# Nanobody mutations against a Halarchaeum acidiphilum protein

The target was a hypothetical protein from *Halarchaeum acidiphilum*.

Target sequence: MLNMVSGVGALTTTELDAHPTPDVVHPGNGTIAVAAVDAAGHAVPDVTVVLSADTAGLAGGKPVVGRTNETGVATLRATPTLSATADQGTLTITVKPPSGQYADRRANADVLVVR

Starting nanobody, numbered sequentially: QVQLVESGGGLVQAGGSLRLSCAASRSLSSKYDMGWYRQAPGKQRELVADIWPGDLTLYADSVKGRFTIARDNAKNTAYLQMNSLKPEDTAVYYCNAAFIHDAKDQLWGQGTQVTVSS

All structures and outcomes here were predicted computationally, and none was checked by experiment.

## Mutant 1

The binder received isoleucine in place of Gly54, phenylalanine in place of Leu58 and leucine in place of Ile100. In CDR2, Gly54 had grazed target Lys62, and Leu58 target Thr48, Val50 and Val65. In CDR3, Ile100 had made backbone hydrogen bonds with target Thr94 and Asn108. With these mutations, recognition was predicted to deteriorate sharply. No reliable pose emerged to explain why, and the starting design remained the baseline.

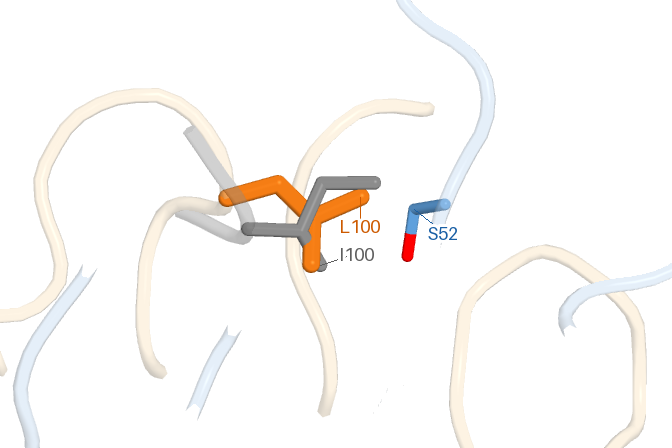
Leucine (orange) in place of Ile100 (gray), overlaid on the baseline pose near target Ser52 (blue). These views use one predicted model apiece and draw its polar contacts as dashes; some don't hold up in repeat predictions, and the text doesn't count them.

## Mutant 2

Tyrosine went in place of CDR2 Asp50, which had formed a salt bridge with target Lys96. According to the structural model, this greatly decreased binding, so it was dropped. The binder could not be placed confidently, plausibly because a bulky neutral ring had replaced the lysine's charged partner.

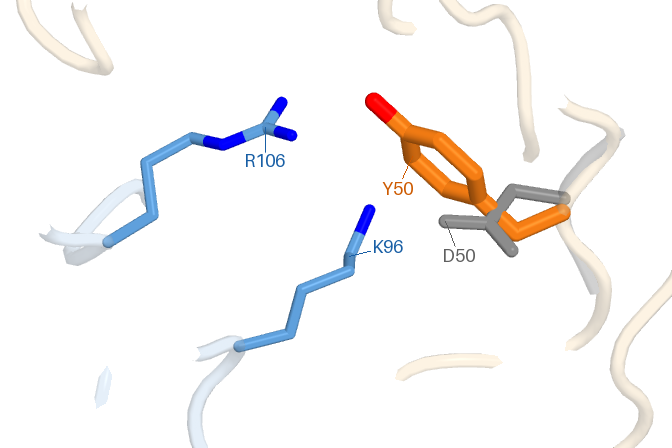
Tyrosine in place of Asp50, overlaid on the baseline pose near target Lys96 and Arg106.

## Mutant 3

Glycine went in place of CDR3 Lys104, which had no steady target contact. Our model estimated that binding hardly changed, and the baseline stood. Glycine made no steady contact either, although binder Trp52 stopped touching target Lys96.

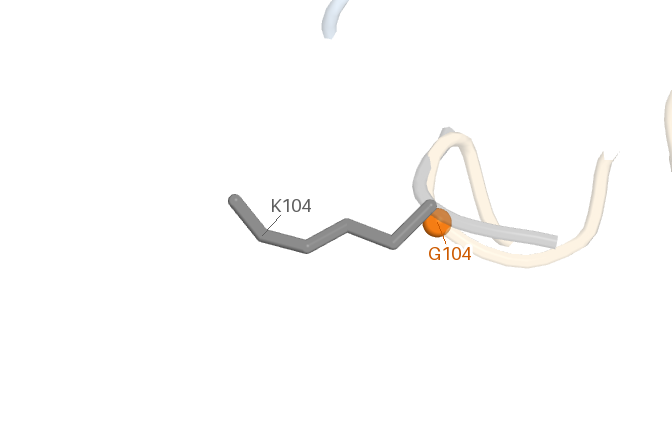
Glycine in place of Lys104, with no target residue near enough to draw.

## Mutant 4

CDR2 received arginine in place of Trp52 and asparagine in place of Leu58. Trp52 had rested against target Val50, Thr94 and Lys96, while Leu58 had brushed target Thr48, Val50 and Val65. Recognition was predicted to deteriorate badly, and neither was kept. No dependable pose remained; polar side chains probably suited the valine patch poorly.

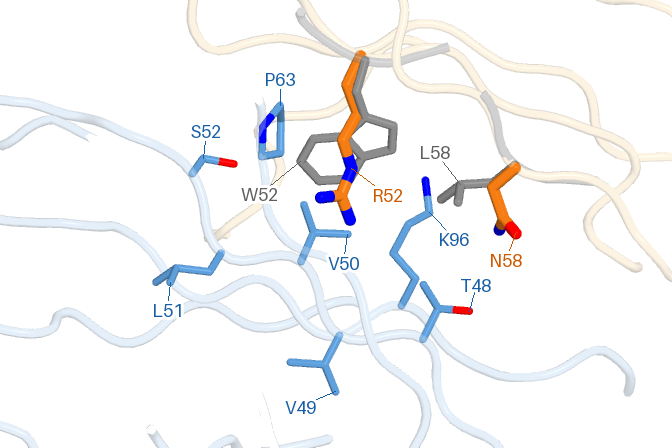
Arginine in place of Trp52 and asparagine in place of Leu58, overlaid on the baseline pose near target Thr48, Val50 and Lys96.

## Mutant 5

Leucine in place of Ile100, the backbone partner of target Thr94 and Asn108, was tried alone. According to the structural model, it decreased binding, so isoleucine stayed. The pose became uncertain. Leucine offers the same backbone groups, suggesting that isoleucine's branching near the backbone helped shape or seat the loop.

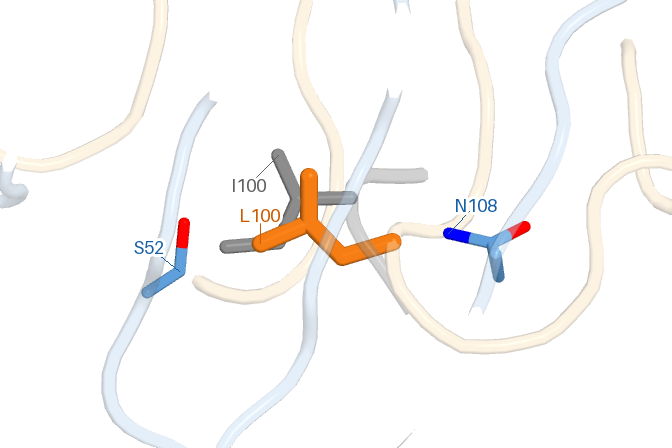
Leucine in place of Ile100, near target Ser52 and Asn108.

## Mutant 6

This mutant had glycine in place of Lys31, asparagine in place of Asp33 and lysine in place of Ile100. In CDR1, Lys31 had grazed target Asp54, and Asp33 had formed salt bridges with target Lys96 and Arg106. Ile100 had bonded to target Thr94 and Asn108. Our model estimated that the set greatly diminished binding, and it was discarded. No clear pose formed. Losing an acid and introducing lysine near this positive patch may both have contributed.

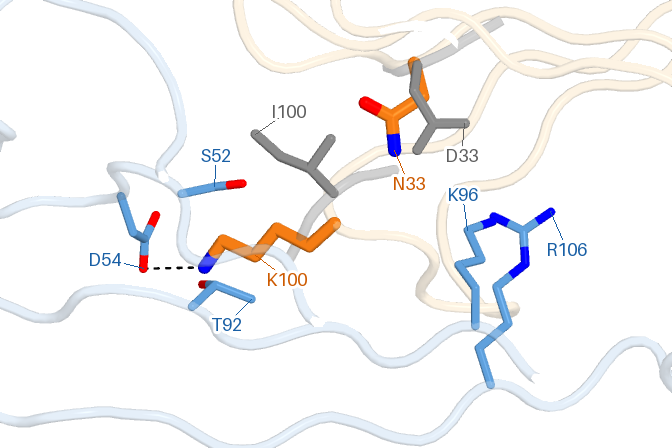
Lysine in place of Ile100 and asparagine in place of Asp33, near target Ser52, Lys96 and Arg106.

## Mutant 7

The mutations were arginine in place of Pro53, proline in place of Ile100 and lysine in place of Ala103. Pro53 had skimmed target Pro63, Ile100 had bonded to target Thr94 and Asn108, and Ala103 had contacted target Arg106, Ala107 and Asn108. Recognition was predicted to deteriorate severely, leaving the baseline unchanged. The pose was unresolved. Proline cannot donate a backbone hydrogen bond, and target Arg106 might have repelled the lysine.

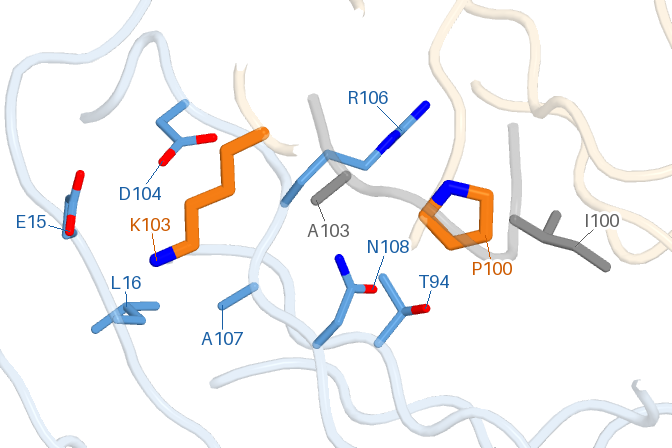
Lysine in place of Ala103 and proline in place of Ile100, near target Thr94, Arg106 and Asn108.

## Mutant 8

Valine went in place of CDR2 Leu56, which had leaned on target Pro63 and Val65. According to the structural model, it increased binding, and this became the baseline. Valine lay against target Lys62 and Pro63, where a shorter hydrophobic side chain perhaps fitted more snugly.

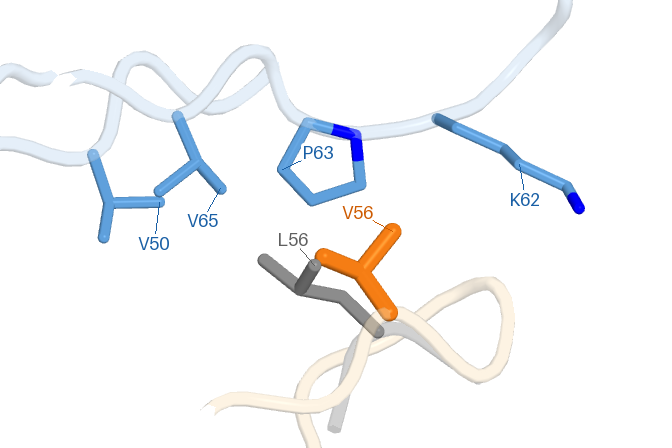
Valine in place of Leu56, near target Lys62, Pro63 and Val65.

## Mutant 9

The binder received phenylalanine in place of Asp33, proline in place of Asp50 and asparagine in place of His101. The aspartates had paired with target Arg106 and Lys96, respectively. His101 had touched target Asp54 and hydrogen-bonded to target Thr92 and the Ala53 backbone. Our model estimated that binding diminished steeply, and none was retained. No trustworthy pose remained, possibly because both salt bridges were removed.

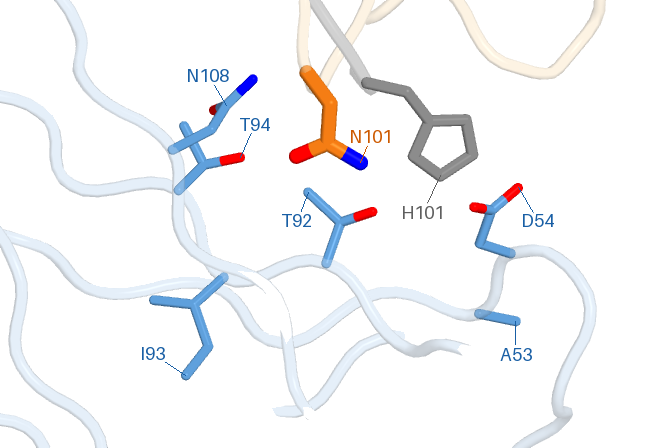
Asparagine in place of His101, overlaid on the baseline pose near target Ala53, Asp54 and Thr92.

## Mutant 10

This mutant combined leucine in place of Pro53, proline in place of Val56 and glutamate in place of Asp102. Val56 had sat against target Lys62 and Pro63, while Pro53 and Asp102 had grazed target Pro63 and Asn108, respectively. Recognition was expected to deteriorate greatly, so the baseline held. Without a credible pose the cause was unclear, though moving a proline could have distorted CDR2.

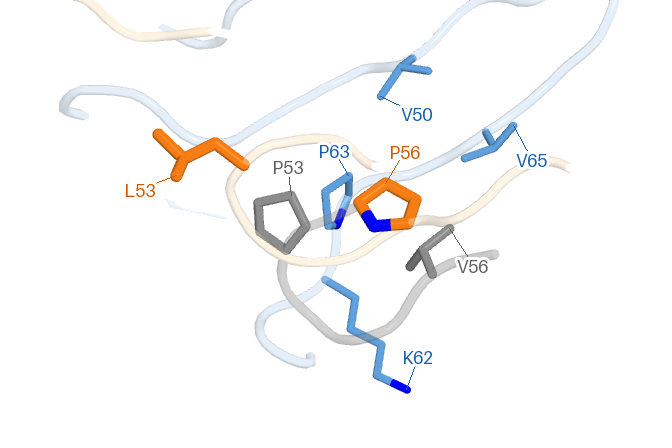
Proline in place of Val56 and leucine in place of Pro53, near target Lys62 and Pro63.

## Mutant 11

Glycine went in place of CDR3 Ala98, which had pressed against target Arg106. According to the structural model, binding increased, and the mutation joined the baseline. Glycine only brushed that arginine, and binder Glu46 lost contact with target Ser99. These contacts did not explain the gain; extra room or backbone freedom might have.

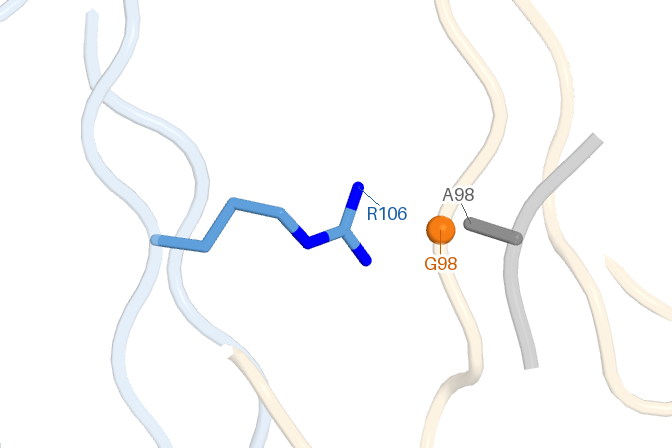
Glycine in place of Ala98, beside target Arg106.

## Mutant 12

Phenylalanine in place of Trp52 accompanied glycine in place of Lys104. Trp52 had covered target Val50, Thr94 and Lys96, whereas Lys104 had no stable partner. Our model estimated that the pair boosted binding, and both were carried forward.

The pose shifted. Phe52 met target Val50 and Val65, and Gly104 bonded backbone to backbone with target Arg106. Binder Tyr37, Leu47 and Val56 gained contacts with target Pro98, Arg67 and Val65, respectively, while some hydrogen bonds elsewhere disappeared. The smaller, nonpolar ring plausibly suited the valines. Gly104 alone had been neutral, but on an earlier baseline, so the credit could not be divided.

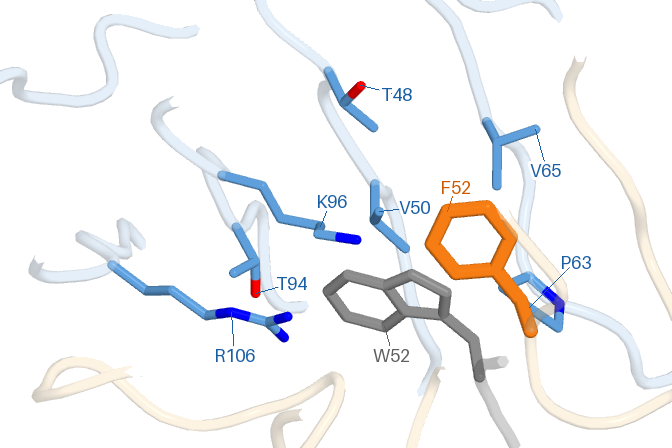
Phenylalanine in place of Trp52, near target Val50, Val65, Thr94 and Lys96.

## Mutant 13

CDR3 received aspartate in place of Phe99, glycine in place of Ala103 and glutamate in place of Asp105. Phe99 had made a backbone hydrogen bond with target Arg106, Ala103 had skimmed target residues 106–108, and Asp105 had formed a salt bridge with target Arg105. Recognition was predicted to improve, and all three entered the baseline.

Asp99 kept the backbone bond, while Gly103 and Glu105 touched the target only lightly, without that salt bridge. Binder Gly98 and His101 gained hydrogen bonds to target Arg106 and Thr92, respectively. A more flexible, more negative loop may have settled better along this arginine-bearing strand.

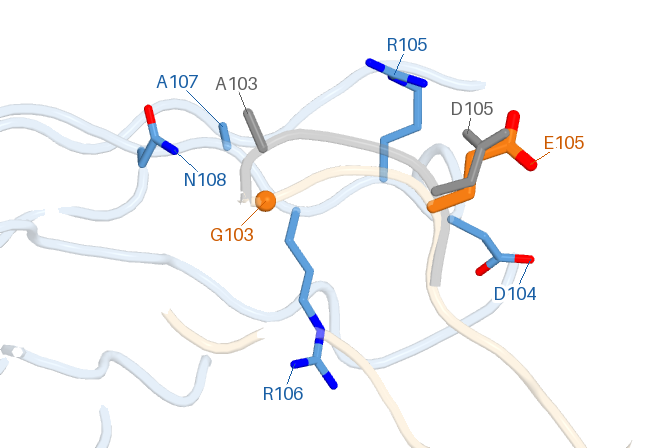
Glutamate in place of Asp105 and glycine in place of Ala103, near target Arg105, Arg106 and Asn108.

## Mutant 14

The mutations were threonine in place of Pro53, alanine in place of Gly54 and arginine in place of Gly103. Pro53 had grazed target Pro63, Gly54 had made a backbone hydrogen bond with target Lys62, and Gly103 had brushed target Arg106 and Asn108. According to the structural model, binding decreased sharply, and the set was dropped.

Ala54 touched target Lys62 without that bond, and Arg103 engaged target Asn108. Binder Asn96 and Asp99 lost hydrogen bonds to target Lys96 and Arg106, respectively. Replacing the glycines may have strained the loops.

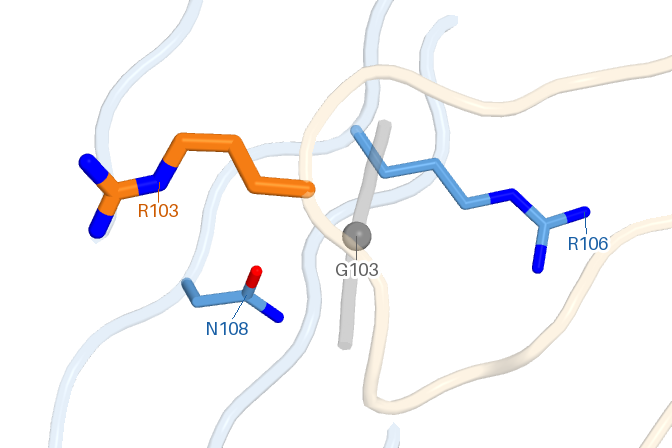
Arginine in place of Gly103, near target Arg106 and Asn108.

## Mutant 15

Threonine went in place of Gly98, whose backbone had bonded to target Arg106. Our model estimated that this greatly diminished binding, so glycine stayed. Threonine merely grazed target Lys96, and binder Asn96 also lost its bond to target Arg106. Since glycine had beaten alanine too, there was probably little room for a side chain.

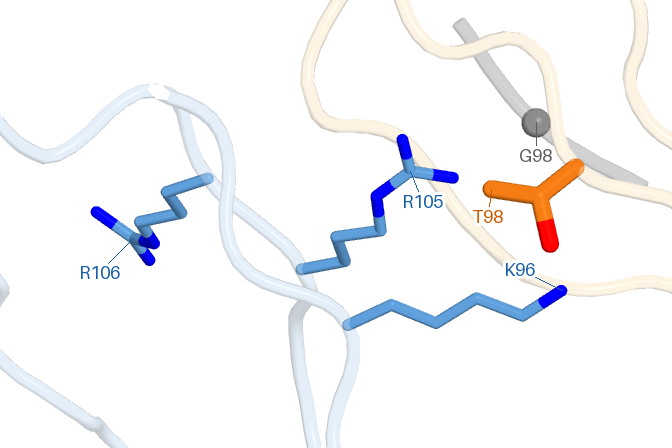
Threonine in place of Gly98, near target Lys96 and Arg106.

## Mutant 16

CDR2 received glutamate in place of Asp50, valine in place of Phe52 and isoleucine in place of Tyr59. Asp50 had paired with target Lys96, Phe52 had covered target Thr48, Val50 and Val65, and Tyr59 had no lasting contact. Recognition was predicted to deteriorate markedly, and the baseline stood. Glu50 kept the salt bridge and Ile59 stayed unengaged, while Val52 met target Pro63 and Val65. Losing the ring over target Val50 was one possible cause.

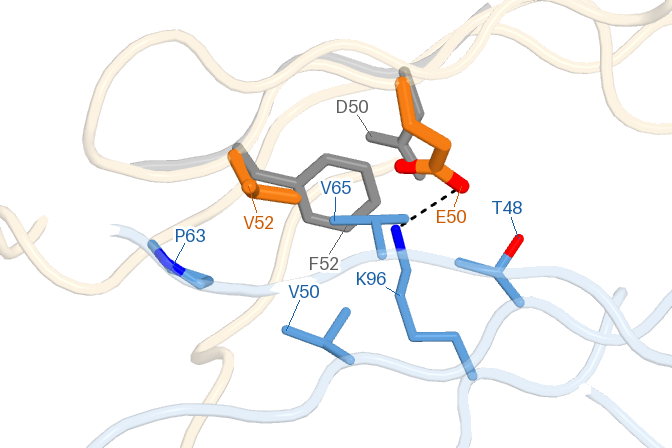
Valine in place of Phe52 and glutamate in place of Asp50, near target Val50, Val65 and Lys96.

## Mutant 17

Aspartate went in place of Gly104, which had bonded backbone to backbone with target Arg106. According to the structural model, binding decreased, and glycine was retained. The new residue only skimmed the target's Asp104, Arg105 and Arg106, and binder Asp102 lost its bond to target Asn108. Lost flexibility or repulsion from the target's aspartate may have disturbed the backbone pairing.

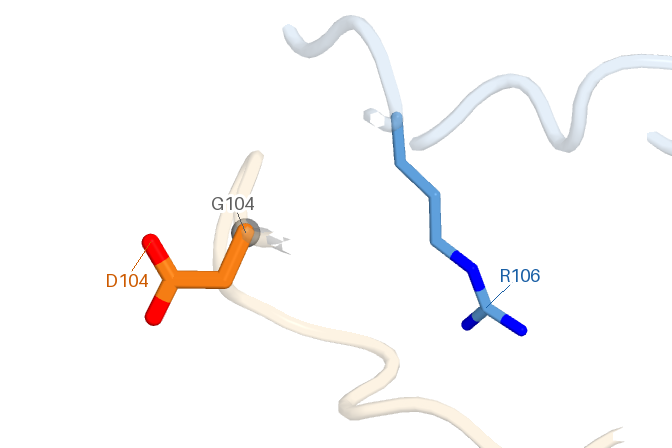
Aspartate in place of Gly104, beside target Arg106.

## What the target wanted from a binder

Mutant 13 was the best design, with far better predicted binding than the start. It carried Phe52, Val56, Gly98, Asp99, Gly103, Gly104 and Glu105.

Final sequence: QVQLVESGGGLVQAGGSLRLSCAASRSLSSKYDMGWYRQAPGKQRELVADIFPGDVTLYADSVKGRFTIARDNAKNTAYLQMNSLKPEDTAVYYCNAGDIHDGGEQLWGQGTQVTVSS

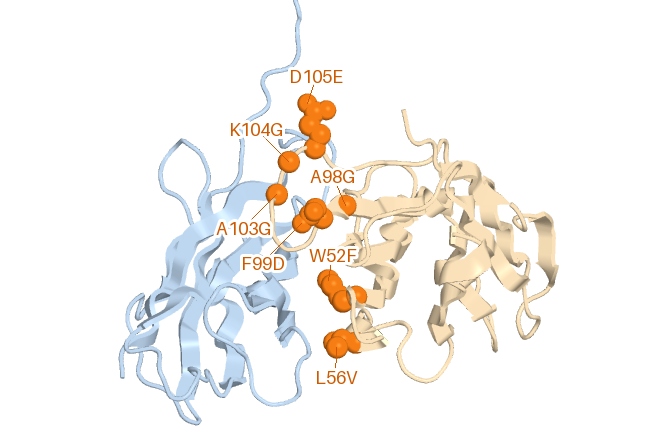
The final complex, with the target pale blue, the binder pale orange and the mutated side chains as orange spheres.

The predictions favored aspartates at binder positions 33 and 50, facing the positive patch of target Lys96 and Arg106. Over target Val50, Pro63 and Val65, they favored a nonpolar binder surface: an aromatic ring at 52, a compact valine at 56 and the retained Leu58. In CDR3, they favored isoleucine at 100, hydrogen-bonding His101, and glycines at 98 and 104, whose backbones bonded to target Arg106.

They disfavored side chains at binder position 98, tyrosine at 50, leucine at 100 and aspartate at 104. New prolines and positive residues in the contacting loops also looked best avoided, although these were tested only alongside other mutations.